The difficulty at this site is that grease and charge sit side by side. A strip of aliphatic side chains on the target's strands needs to be covered by something equally water-shy, while the helix and loops around it carry several acids that lose water when a binder settles over them and need a partner in return. A binder has to satisfy both within a small footprint.

The target was a VOC family protein from Mycobacterium sp., and the sequence used may be only one domain of it. The binder was a minibinder of 67 residues. Everything said here about structure or binding was computed, and none of it was measured.

Target sequence: MPLLIGLHHVTVPSSDPVAASDWYVRVFDFAALLIEESENEVTAVLLQHSCGARLLLRRAAEPLATLRGYPLFGLSVANHDELLRWVERLTTFDVEHRGVHQAHLGWAVTVTGPDLVQIQLHTDEGPSGEGK
Starting binder sequence: SKSALIEVWNKSREAIYSAKSKEEAIKALRELLEYIEERAKVSEEYREKKPVMKRMVERVIEYVKRQ

Modelled complex:
């Protein structure tokens, strides 16, 4: 049986990977590892978070055409209290979000990023374990 | 070590976050364009990648103007 050893990255479509990468660095504390270019244009930026998550922001002409309405990926937060701290940060940075909602596997908030990419912050704990 | 493209990108971010105003950020980014010109005189990597570096900083200037 061949082995997979983890999630390497998520590819995020972007109209402007340079501007989008600054947003992910500012909002979520990612760091740029690699910048790809072709014909004197930046075509992609690879970001990595200290938690191990990697995002490949790749230039696309129409990033909304395929992704509208659906969360593209989720990032884990430890628990409901930490999720509330994220909501406070998002509000301070004037980042659009729809508030905390209860999900089957825990608590989540959906965040709107560059190009209207939808991102979920999701707890690792289920609602039954919350605050008991 | 980091590539020259990442160095220029990091300097663009520093210019934005050290600035007290939009105008100050744009001024610092234009100074970064001059820095790229000067580094290209003595660095082969900067000389080779100068067009993409300048384009990248120009896009950051446009981003700042829209904020």
């Amino acid at each position: 049986m061949p082995l997979l050893i983890g999630l390497h990255h998520v590819t995020v479509p972007s109209s402007d990977p340079v501007a989008a990468s600054d947003w992910y660095v500012r909002v979520f504390d990612f760091a740029a590892l690699l910048i790809e270019e072709s014909e004197n244009e930046v075509t992609a930026v690879l970001l990595q978070h200290s938690c191990g998550a990697r995002l490949l922001l790749r230039r696309a002409a129409e990033p909304l055409a395929t992704l509208r309405g659906y969360p593209l990926f989720g990032l884990s937060v430890a628990n409901h209290d930490e999720l509330l701290r994220w909501v406070e940060r998002l509000t301070t940075f004037d980042v659009e979000h729809r508030g905390v909602h209860q999900a089957h596997l825990g608590w989540a908030v959906t965040v709107t990023g560059p190009d209207l990419v939808q991102i979920q912050l999701h707890t690792d704990e289920g609602p039954s374990g919350e605050g008991k | 070590s980091k590539s020259a493209l990442i160095e220029v990108w990091n300097k663009s971010r520093e210019a934005i976050y050290s600035a007290k105003s939009k105008e100050e950020a744009i001024k610092a980014l234009r100074e970064l364009l001059e820095y790229i010109e000067e580094r290209a005189k003595v660095s082969e990597e900067y000389r080779e990648k100068k067009p993409v570096m300048k384009r990248m900083v120009e896009r950051v200037i446009e981003y700042v103007k829209r904020q």

On the target, the greasy strip comprised Ala32, Leu33, Leu34 and Ile35, with Val18 and Val25 on the neighbouring helix. The acids were Asp16, Asp22, Glu37 and Glu41. The starting binder was modelled with two helices against this surface. From helix 1, Leu5, Ile6 and Trp9 covered the strip, while Arg13 and Tyr17 reached the target's Asp22. From helix 3, Pro51, Val52 and Arg55 lay near the target's Asn40 and Glu41, Met56 sat against Val18 and Val42, Arg59 paired with Asp16 and Glu41, and Tyr63 rested on Ala19. Each candidate below changed one residue in the best design so far.

The first candidate carried I6L, near the start of helix 1. The I6L variant, modelled in complex with the target, was seemingly a weaker binder, by a plain margin, so Ile6 stayed. Ile6 had been lying against the target's Leu33, Leu34 and Ile35. The model could not place Leu6 with any confidence. Leucine is as large and as greasy as isoleucine, so the difference probably lay in the shape of the side chain, which branches at a different point.

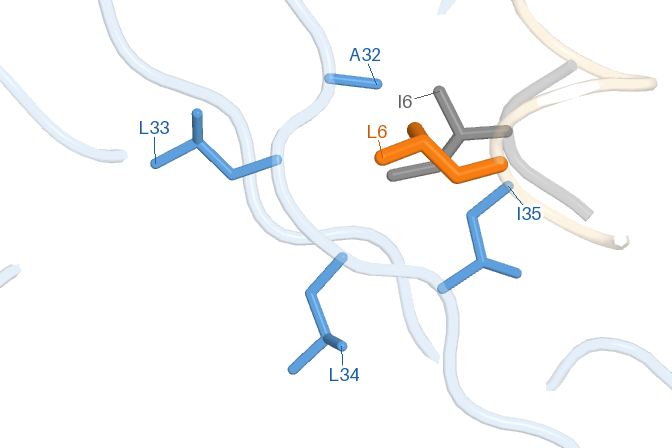
Close-up of I6L, with the old isoleucine in gray, the new leucine in orange and the target's Ala32, Leu33, Leu34 and Ile35 in blue. Here and below, any dashes link polar atoms that lie close in one sampled model; the text goes by what most predictions agree on, which may be fewer bonds.

Next came I16K, in the middle of helix 1, which put a charged side chain in place of a greasy one. One would have expected the I16K variant, compared with the best design so far, to bind the target much more tightly, and the edit was carried forward. Ile16 had made no steady contact with the target. Lys16 formed a salt bridge with the target's Asp22, and the binder's Trp9 and Tyr17 now touched that acid too. The likely reason is simple charge pairing: a positive group arrived beside an acid, at a position where the isoleucine had been doing nothing for the interface.

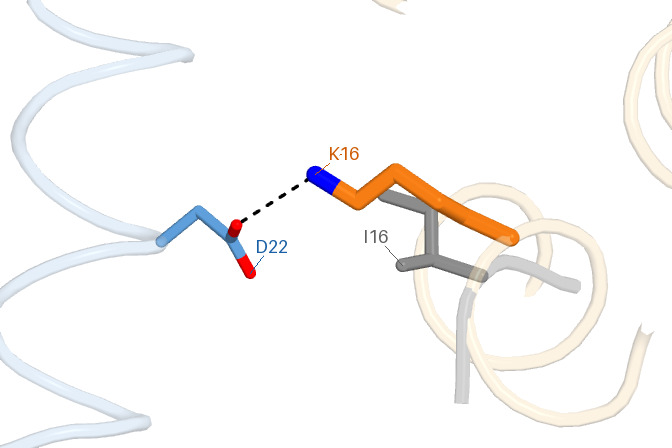
Close-up of I16K, showing the isoleucine and the lysine beside the target's Asp22.

The following candidate, built on the design with Lys16, carried Y63N, towards the end of helix 3. After Y63N, the binder was predicted to show a plain gain in affinity over the best design so far, and Asn63 was kept. Tyr63 had hydrogen-bonded to the target's Asp16 and rested against Asp16 and Ala19. Asn63 kept the hydrogen bond but gave up the contact with Ala19, and the binder's Arg13 now also touched Asp22. Perhaps a small polar side chain was enough to serve the acid here, without the bulk of an aromatic ring, though the contacts alone don't show why it should be better.

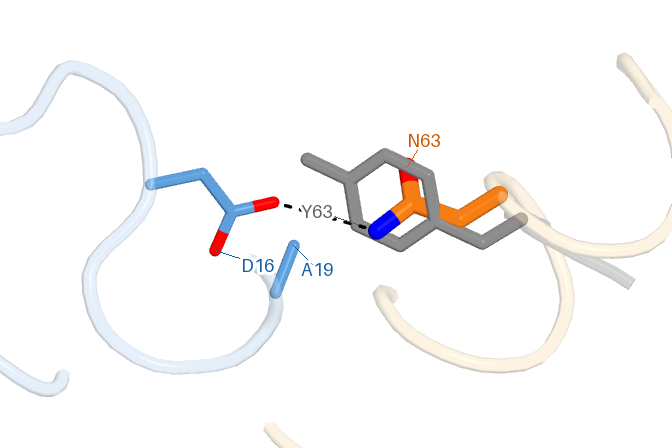
Close-up of Y63N, showing the tyrosine and the asparagine near the target's Asp16 and Ala19.

Position 6 came up again with I6M, which swapped the branched isoleucine for a longer, more flexible side chain. Under I6M, binding to the target was predicted to be much worse, and Ile6 was retained. Met6 still covered Leu33, Leu34 and Ile35 on the target and even added Ala32, so lost grease at this position was not the problem. The damage appeared elsewhere: the binder's Trp9 and Tyr17 no longer touched Asp22, and Arg13 left Val25, while Arg59 gained contacts with Asp16 and Val18. It may be that the longer side chain fitted only at the expense of its neighbours on helix 1.

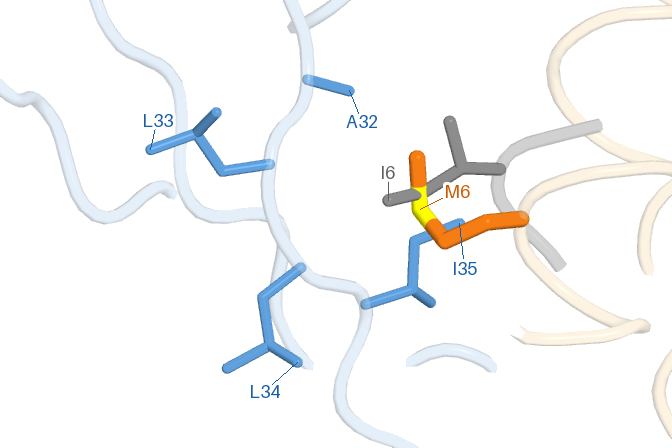
Close-up of I6M, showing the isoleucine and the methionine against the target's Ala32, Leu33, Leu34 and Ile35.

Then N63S shortened the newly placed asparagine on helix 3 to a serine. Relative to the best design so far, N63S was predicted to bind worse, by a plain margin, and Asn63 stayed. The hydrogen bond from Asn63 to the target's Asp16 was gone, and Ser63 made no steady contact at all. Trp9 and Arg13 also lost their touch on Asp22, and Met56 its touch on Val42. Serine is polar too, so the likeliest explanation is reach: its side chain is shorter than asparagine's.

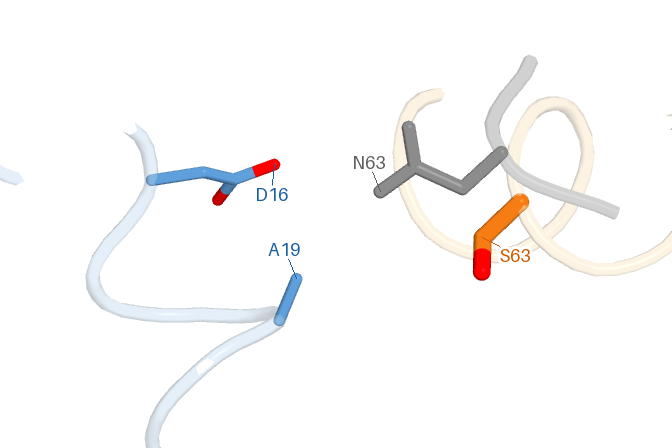
Close-up of N63S, showing the asparagine and the serine near the target's Asp16 and Ala19.

With K16E, the lysine on helix 1 was exchanged for a side chain of opposite charge. The affinity of the K16E variant, set against the best design so far, was predicted to come out far behind, and Lys16 was kept. The salt bridge between Lys16 and the target's Asp22 was replaced by two negative charges close together, and the binder's Arg13 lost its packing against the same aspartate. Repulsion between like charges is the probable cause, and it mirrors the large predicted gain when lysine first arrived here.

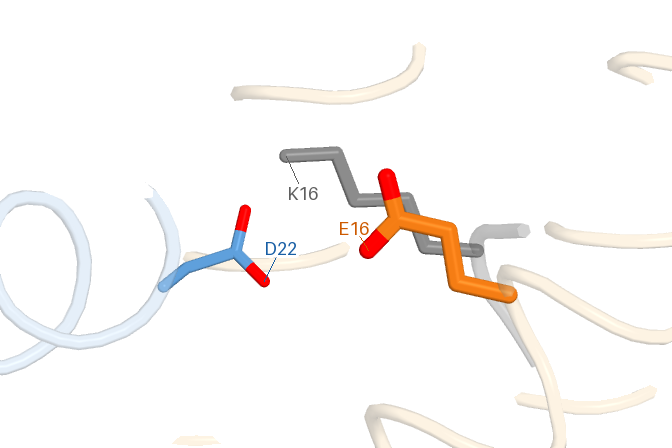
Close-up of K16E, showing the lysine and the glutamate beside the target's Asp22.

K2E made the same kind of charge reversal at the very start of the binder. The K2E variant, modelled in complex with the target, was seemingly no different as a binder, and Lys2 was left in place. Neither Lys2 nor Glu2 made a steady contact with the target. Reversing a charge probably matters little where no target group is near enough to feel it strongly.

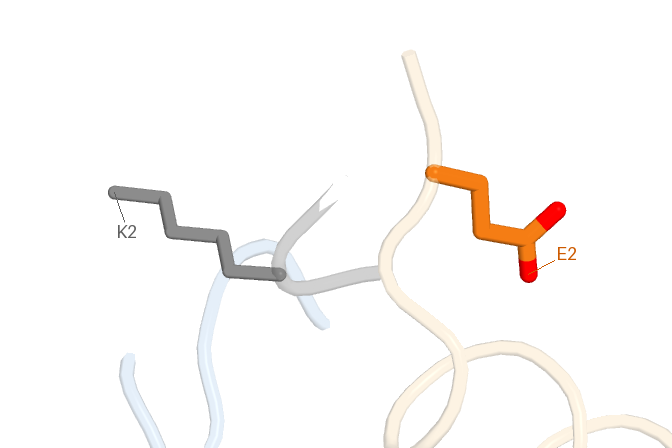
Close-up of K2E, with the old binder laid onto the new pose and no target residue near enough to be drawn.

On helix 3, M56Y put an aromatic ring in place of a flexible, greasy side chain. One would have expected the M56Y variant, compared with the best design so far, to bind the target much more weakly, and Met56 remained. Met56 had lain against the target's Val18 and Val42, but Tyr56 could not be placed with confidence. Tyrosine is bulkier, more rigid and partly polar, which may suit a spot between two valines less well than methionine does.

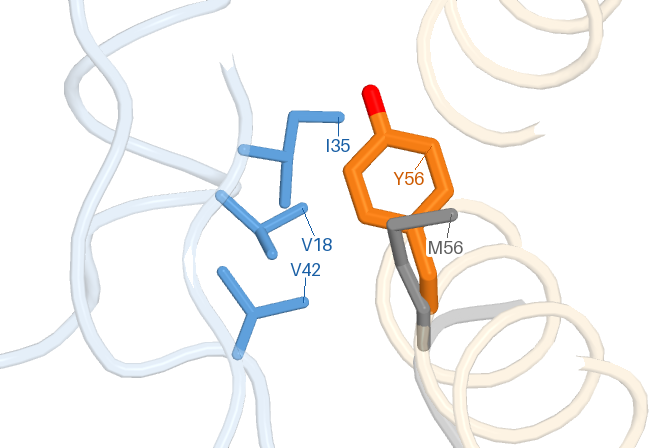
Close-up of M56Y, showing the methionine and the tyrosine near the target's Val18, Ile35 and Val42.

R13Y replaced a charged residue of helix 1 with an aromatic one. After R13Y, the binder was predicted to show parity in affinity with the best design so far, so Arg13 was not replaced. Arg13 had a salt bridge with the target's Asp22 and also lay against Asp22 and Val25. Tyr13 lost the salt bridge but still covered both residues and added Arg26. The broader contact may have made up for the missing charge, particularly as Lys16 was already paired with Asp22.

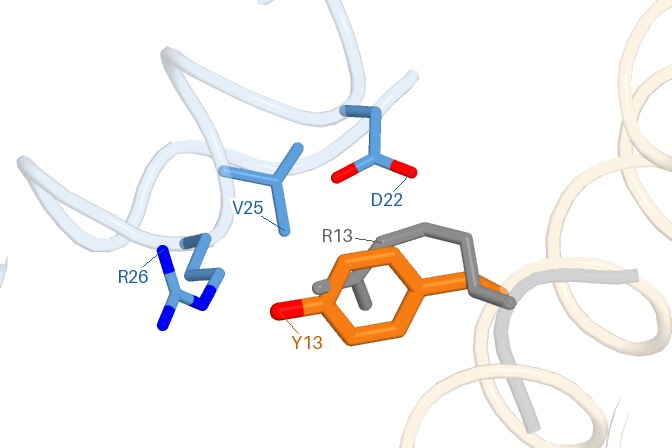
Close-up of R13Y, showing the arginine and the tyrosine near the target's Asp22, Val25 and Arg26.

I6A cut the isoleucine at position 6 back to a single methyl group. Under I6A, binding to the target was predicted to be much worse, and Ile6 stayed once more. Its contacts with the target's Leu33, Leu34 and Ile35 had no confident replacement in the model. Alanine is probably too small to cover that greasy surface.

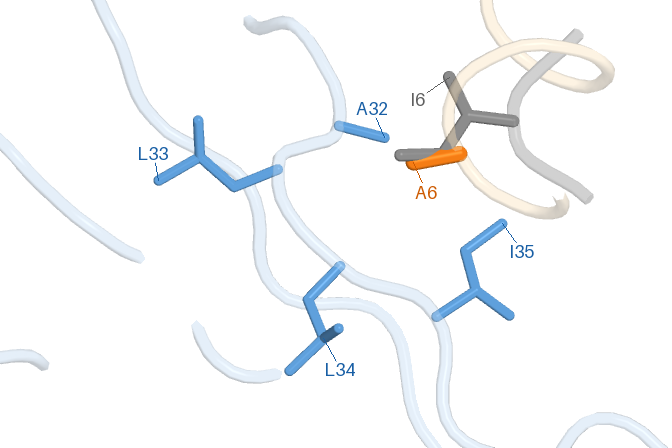
Close-up of I6A, showing the isoleucine and the alanine by the target's Ala32, Leu33, Leu34 and Ile35.

W9F traded the large ring system on helix 1 for a smaller, wholly nonpolar one. Relative to the best design so far, W9F was predicted to bind better, by a plain margin, and Phe9 was carried forward. Trp9 had touched the target's Ser21, Asp22, Ala32 and Ile35. Phe9 held all four and added Val18 and Val25, although the binder's Met56 lost its contact with Val42. The smaller ring may have settled more easily among the valines.

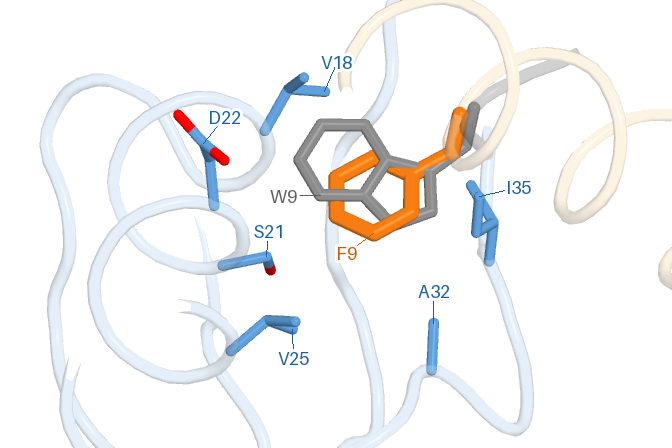
Close-up of W9F, showing the tryptophan and the phenylalanine among the target's Val18, Ser21, Asp22, Val25, Ala32 and Ile35.

On helix 3, R59W replaced a positive charge with a large aromatic side chain. The affinity of the R59W variant, set against the best design so far, was predicted to come out far behind, and Arg59 was retained. Arg59 had bridged two of the target's acids, Asp16 and Glu41. Trp59 merely lay against Asp16, and the binder's Ile6 lost its contact with Ala32. An uncharged ring cannot form a salt bridge, which probably left both acids poorly served.

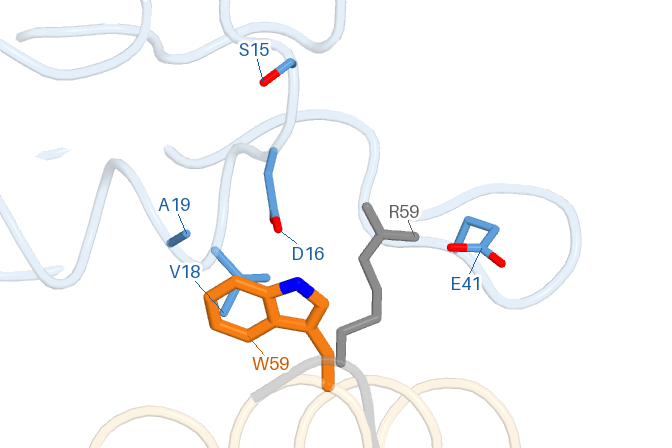
Close-up of R59W, showing the arginine and the tryptophan near the target's Ser15, Asp16, Val18, Ala19 and Glu41.

Position 63 was revisited with N63R, a longer and positively charged side chain. The N63R variant, modelled in complex with the target, was seemingly no different as a binder, so Asn63 was kept. Asn63's hydrogen bond to the target's Asp16 gave way to a salt bridge with the same residue, along with contact against Ala19. Either side chain could answer the acid, which probably explains the tie.

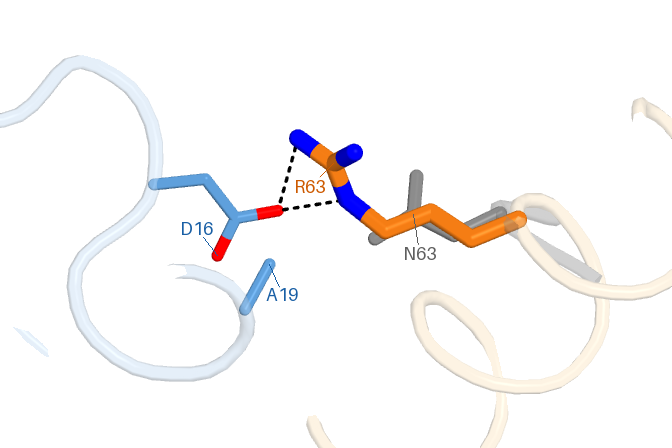
Close-up of N63R, showing the asparagine and the arginine near the target's Asp16 and Ala19.

S3G removed the side chain of a serine near the start of helix 1. One would have expected the S3G variant, compared with the best design so far, to bind the target just as tightly, and Ser3 was left alone. Neither residue made a steady contact with the target. Glycine can loosen a helix, but any such effect here was too small to show in the prediction.

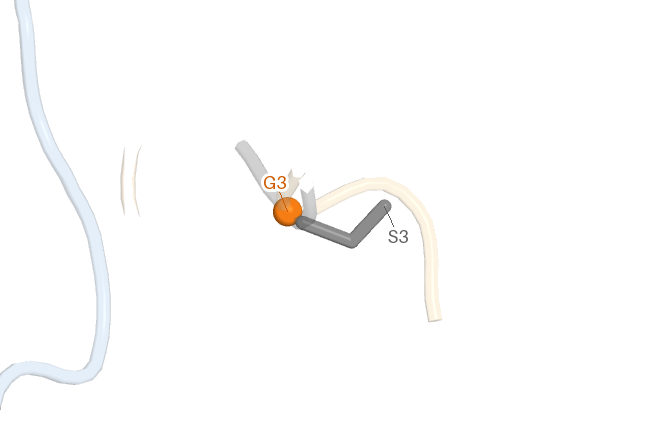
Close-up of S3G, showing the serine and the glycine, with no target residue close enough to be drawn.

V52A trimmed a greasy residue at the start of helix 3. After V52A, the binder was predicted to show parity in affinity with the best design so far, and Val52 stayed. Val52 had touched the target's Glu37, Asn40 and Glu41; Ala52 kept the first two and lost Glu41. These neighbours are polar or charged, so a little less grease beside them probably cost little.

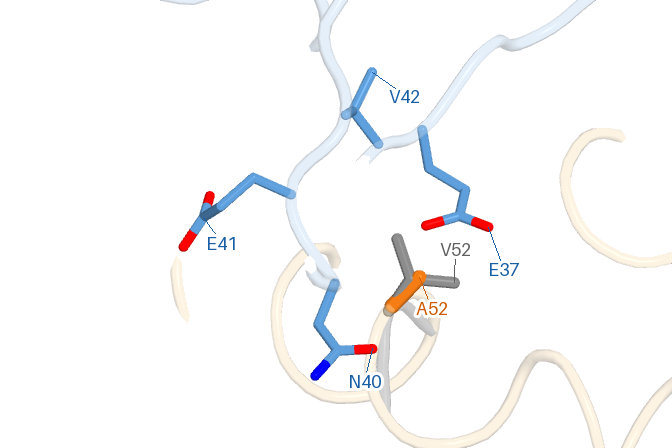
Close-up of V52A, showing the valine and the alanine near the target's Glu37, Asn40, Glu41 and Val42.

K49E reversed a charge just before that stretch. Under K49E, binding to the target was predicted to be essentially unaffected, and Lys49 was kept. Lys49 had made no steady contact, whereas Glu49 came close to the target's Glu37, a pairing of like charges that would normally be unwelcome. The contacts don't explain why it carried no visible penalty; perhaps water screened the two charges.

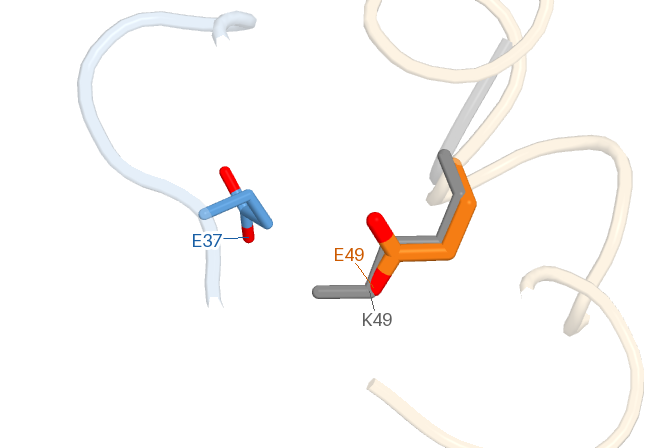
Close-up of K49E, showing the lysine and the glutamate near the target's Glu37.

Y17F, on helix 1, removed a single hydroxyl group from an aromatic ring. Relative to the best design so far, Y17F was predicted to bind much worse, and Tyr17 was retained. Phe17 still lay against the target's Asp22 and Arg26, and the binder's Met56 regained Val42, but the hydrogen bond from Tyr17 to Asp22 was lost. With the ring's own contacts intact, that missing bond is the likeliest reason.

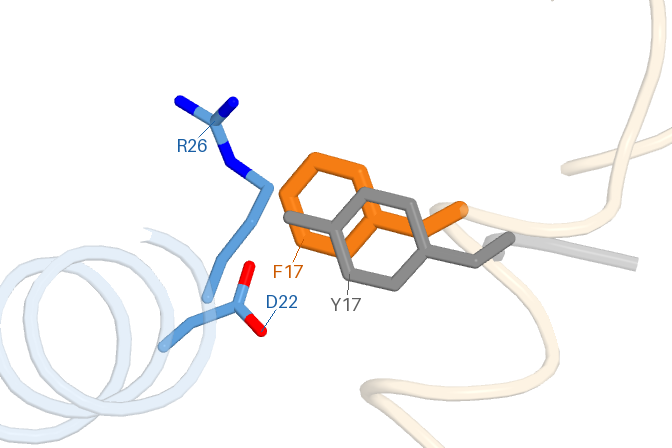
Close-up of Y17F, showing the tyrosine and the phenylalanine near the target's Asp22 and Arg26.

R59K exchanged one positive side chain on helix 3 for another. The affinity of the R59K variant, set against the best design so far, was predicted to come out even, and Arg59 stayed. Lys59 formed the same salt bridges with the target's Asp16 and Glu41 as Arg59 had. At this position, positive charge seems to matter more than which residue carries it.

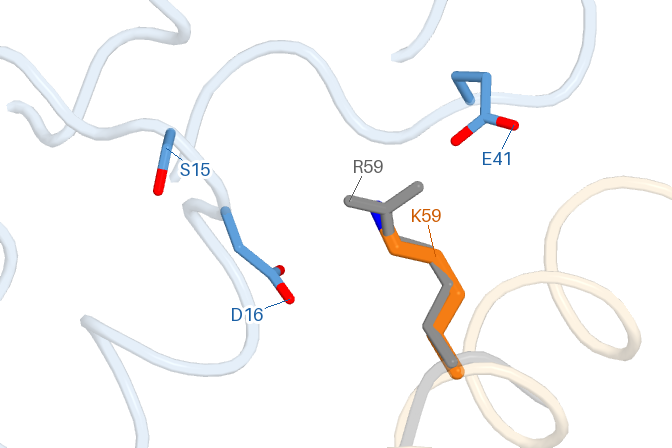
Close-up of R59K, showing the arginine and the lysine near the target's Ser15, Asp16 and Glu41.

The best design overall was therefore the starting binder with I16K, Y63N and W9F, and it was predicted to bind far better than the start.

Final binder sequence: SKSALIEVFNKSREAKYSAKSKEEAIKALRELLEYIEERAKVSEEYREKKPVMKRMVERVIENVKRQ

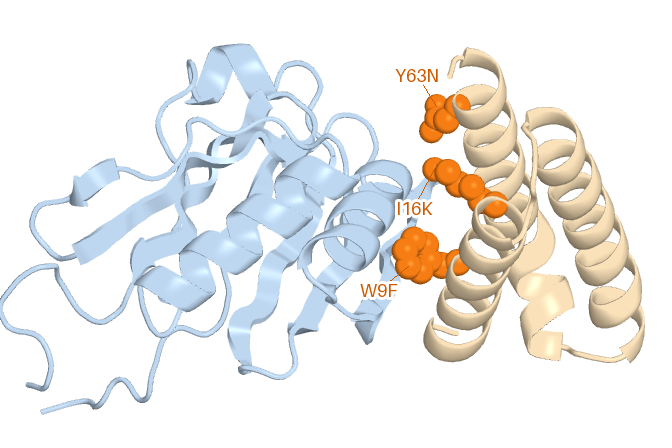
The whole final complex, with the target in pale blue, the binder in pale orange and the side chains that differ from the start shown as orange spheres.

For this target, the predictions favor a binder that covers the greasy strip snugly and gives each nearby acid a partner. Position 6 on helix 1 carried much of the first task. It favored isoleucine against Leu33, Leu34 and Ile35, while leucine, methionine and alanine all fell behind, so both size and shape seem to count. Position 9 favored an aromatic side chain, with phenylalanine preferred to tryptophan, the only two tried. Position 56 on helix 3 favored methionine over tyrosine beside Val18.

The target's Asp22 was the acid that mattered most clearly. Position 16 wanted a positive charge there and suffered badly from a negative one, and position 17 wanted tyrosine, hydroxyl included. Position 13 was more forgiving, since arginine and tyrosine came out level. Around Asp16 and Glu41, position 59 needed a positive charge, with lysine as good as arginine and tryptophan much worse. Position 63 favored a side chain able to reach Asp16, either asparagine or arginine; serine fell short, and tyrosine did less well even though it made the hydrogen bond.

What to avoid follows from this: a negative charge facing Asp22, an uncharged ring in place of the positive charge at position 59, and trading the isoleucine at position 6 for another greasy side chain on the assumption that grease alone will do. Not every like-charge contact was costly, as position 49 showed near Glu37. Positions 2, 3 and 52 tolerated the single edits tried there, so they may offer room for changes made for other reasons. Leu5, Pro51 and Arg55 also touched the target but were never varied, so their importance remains open.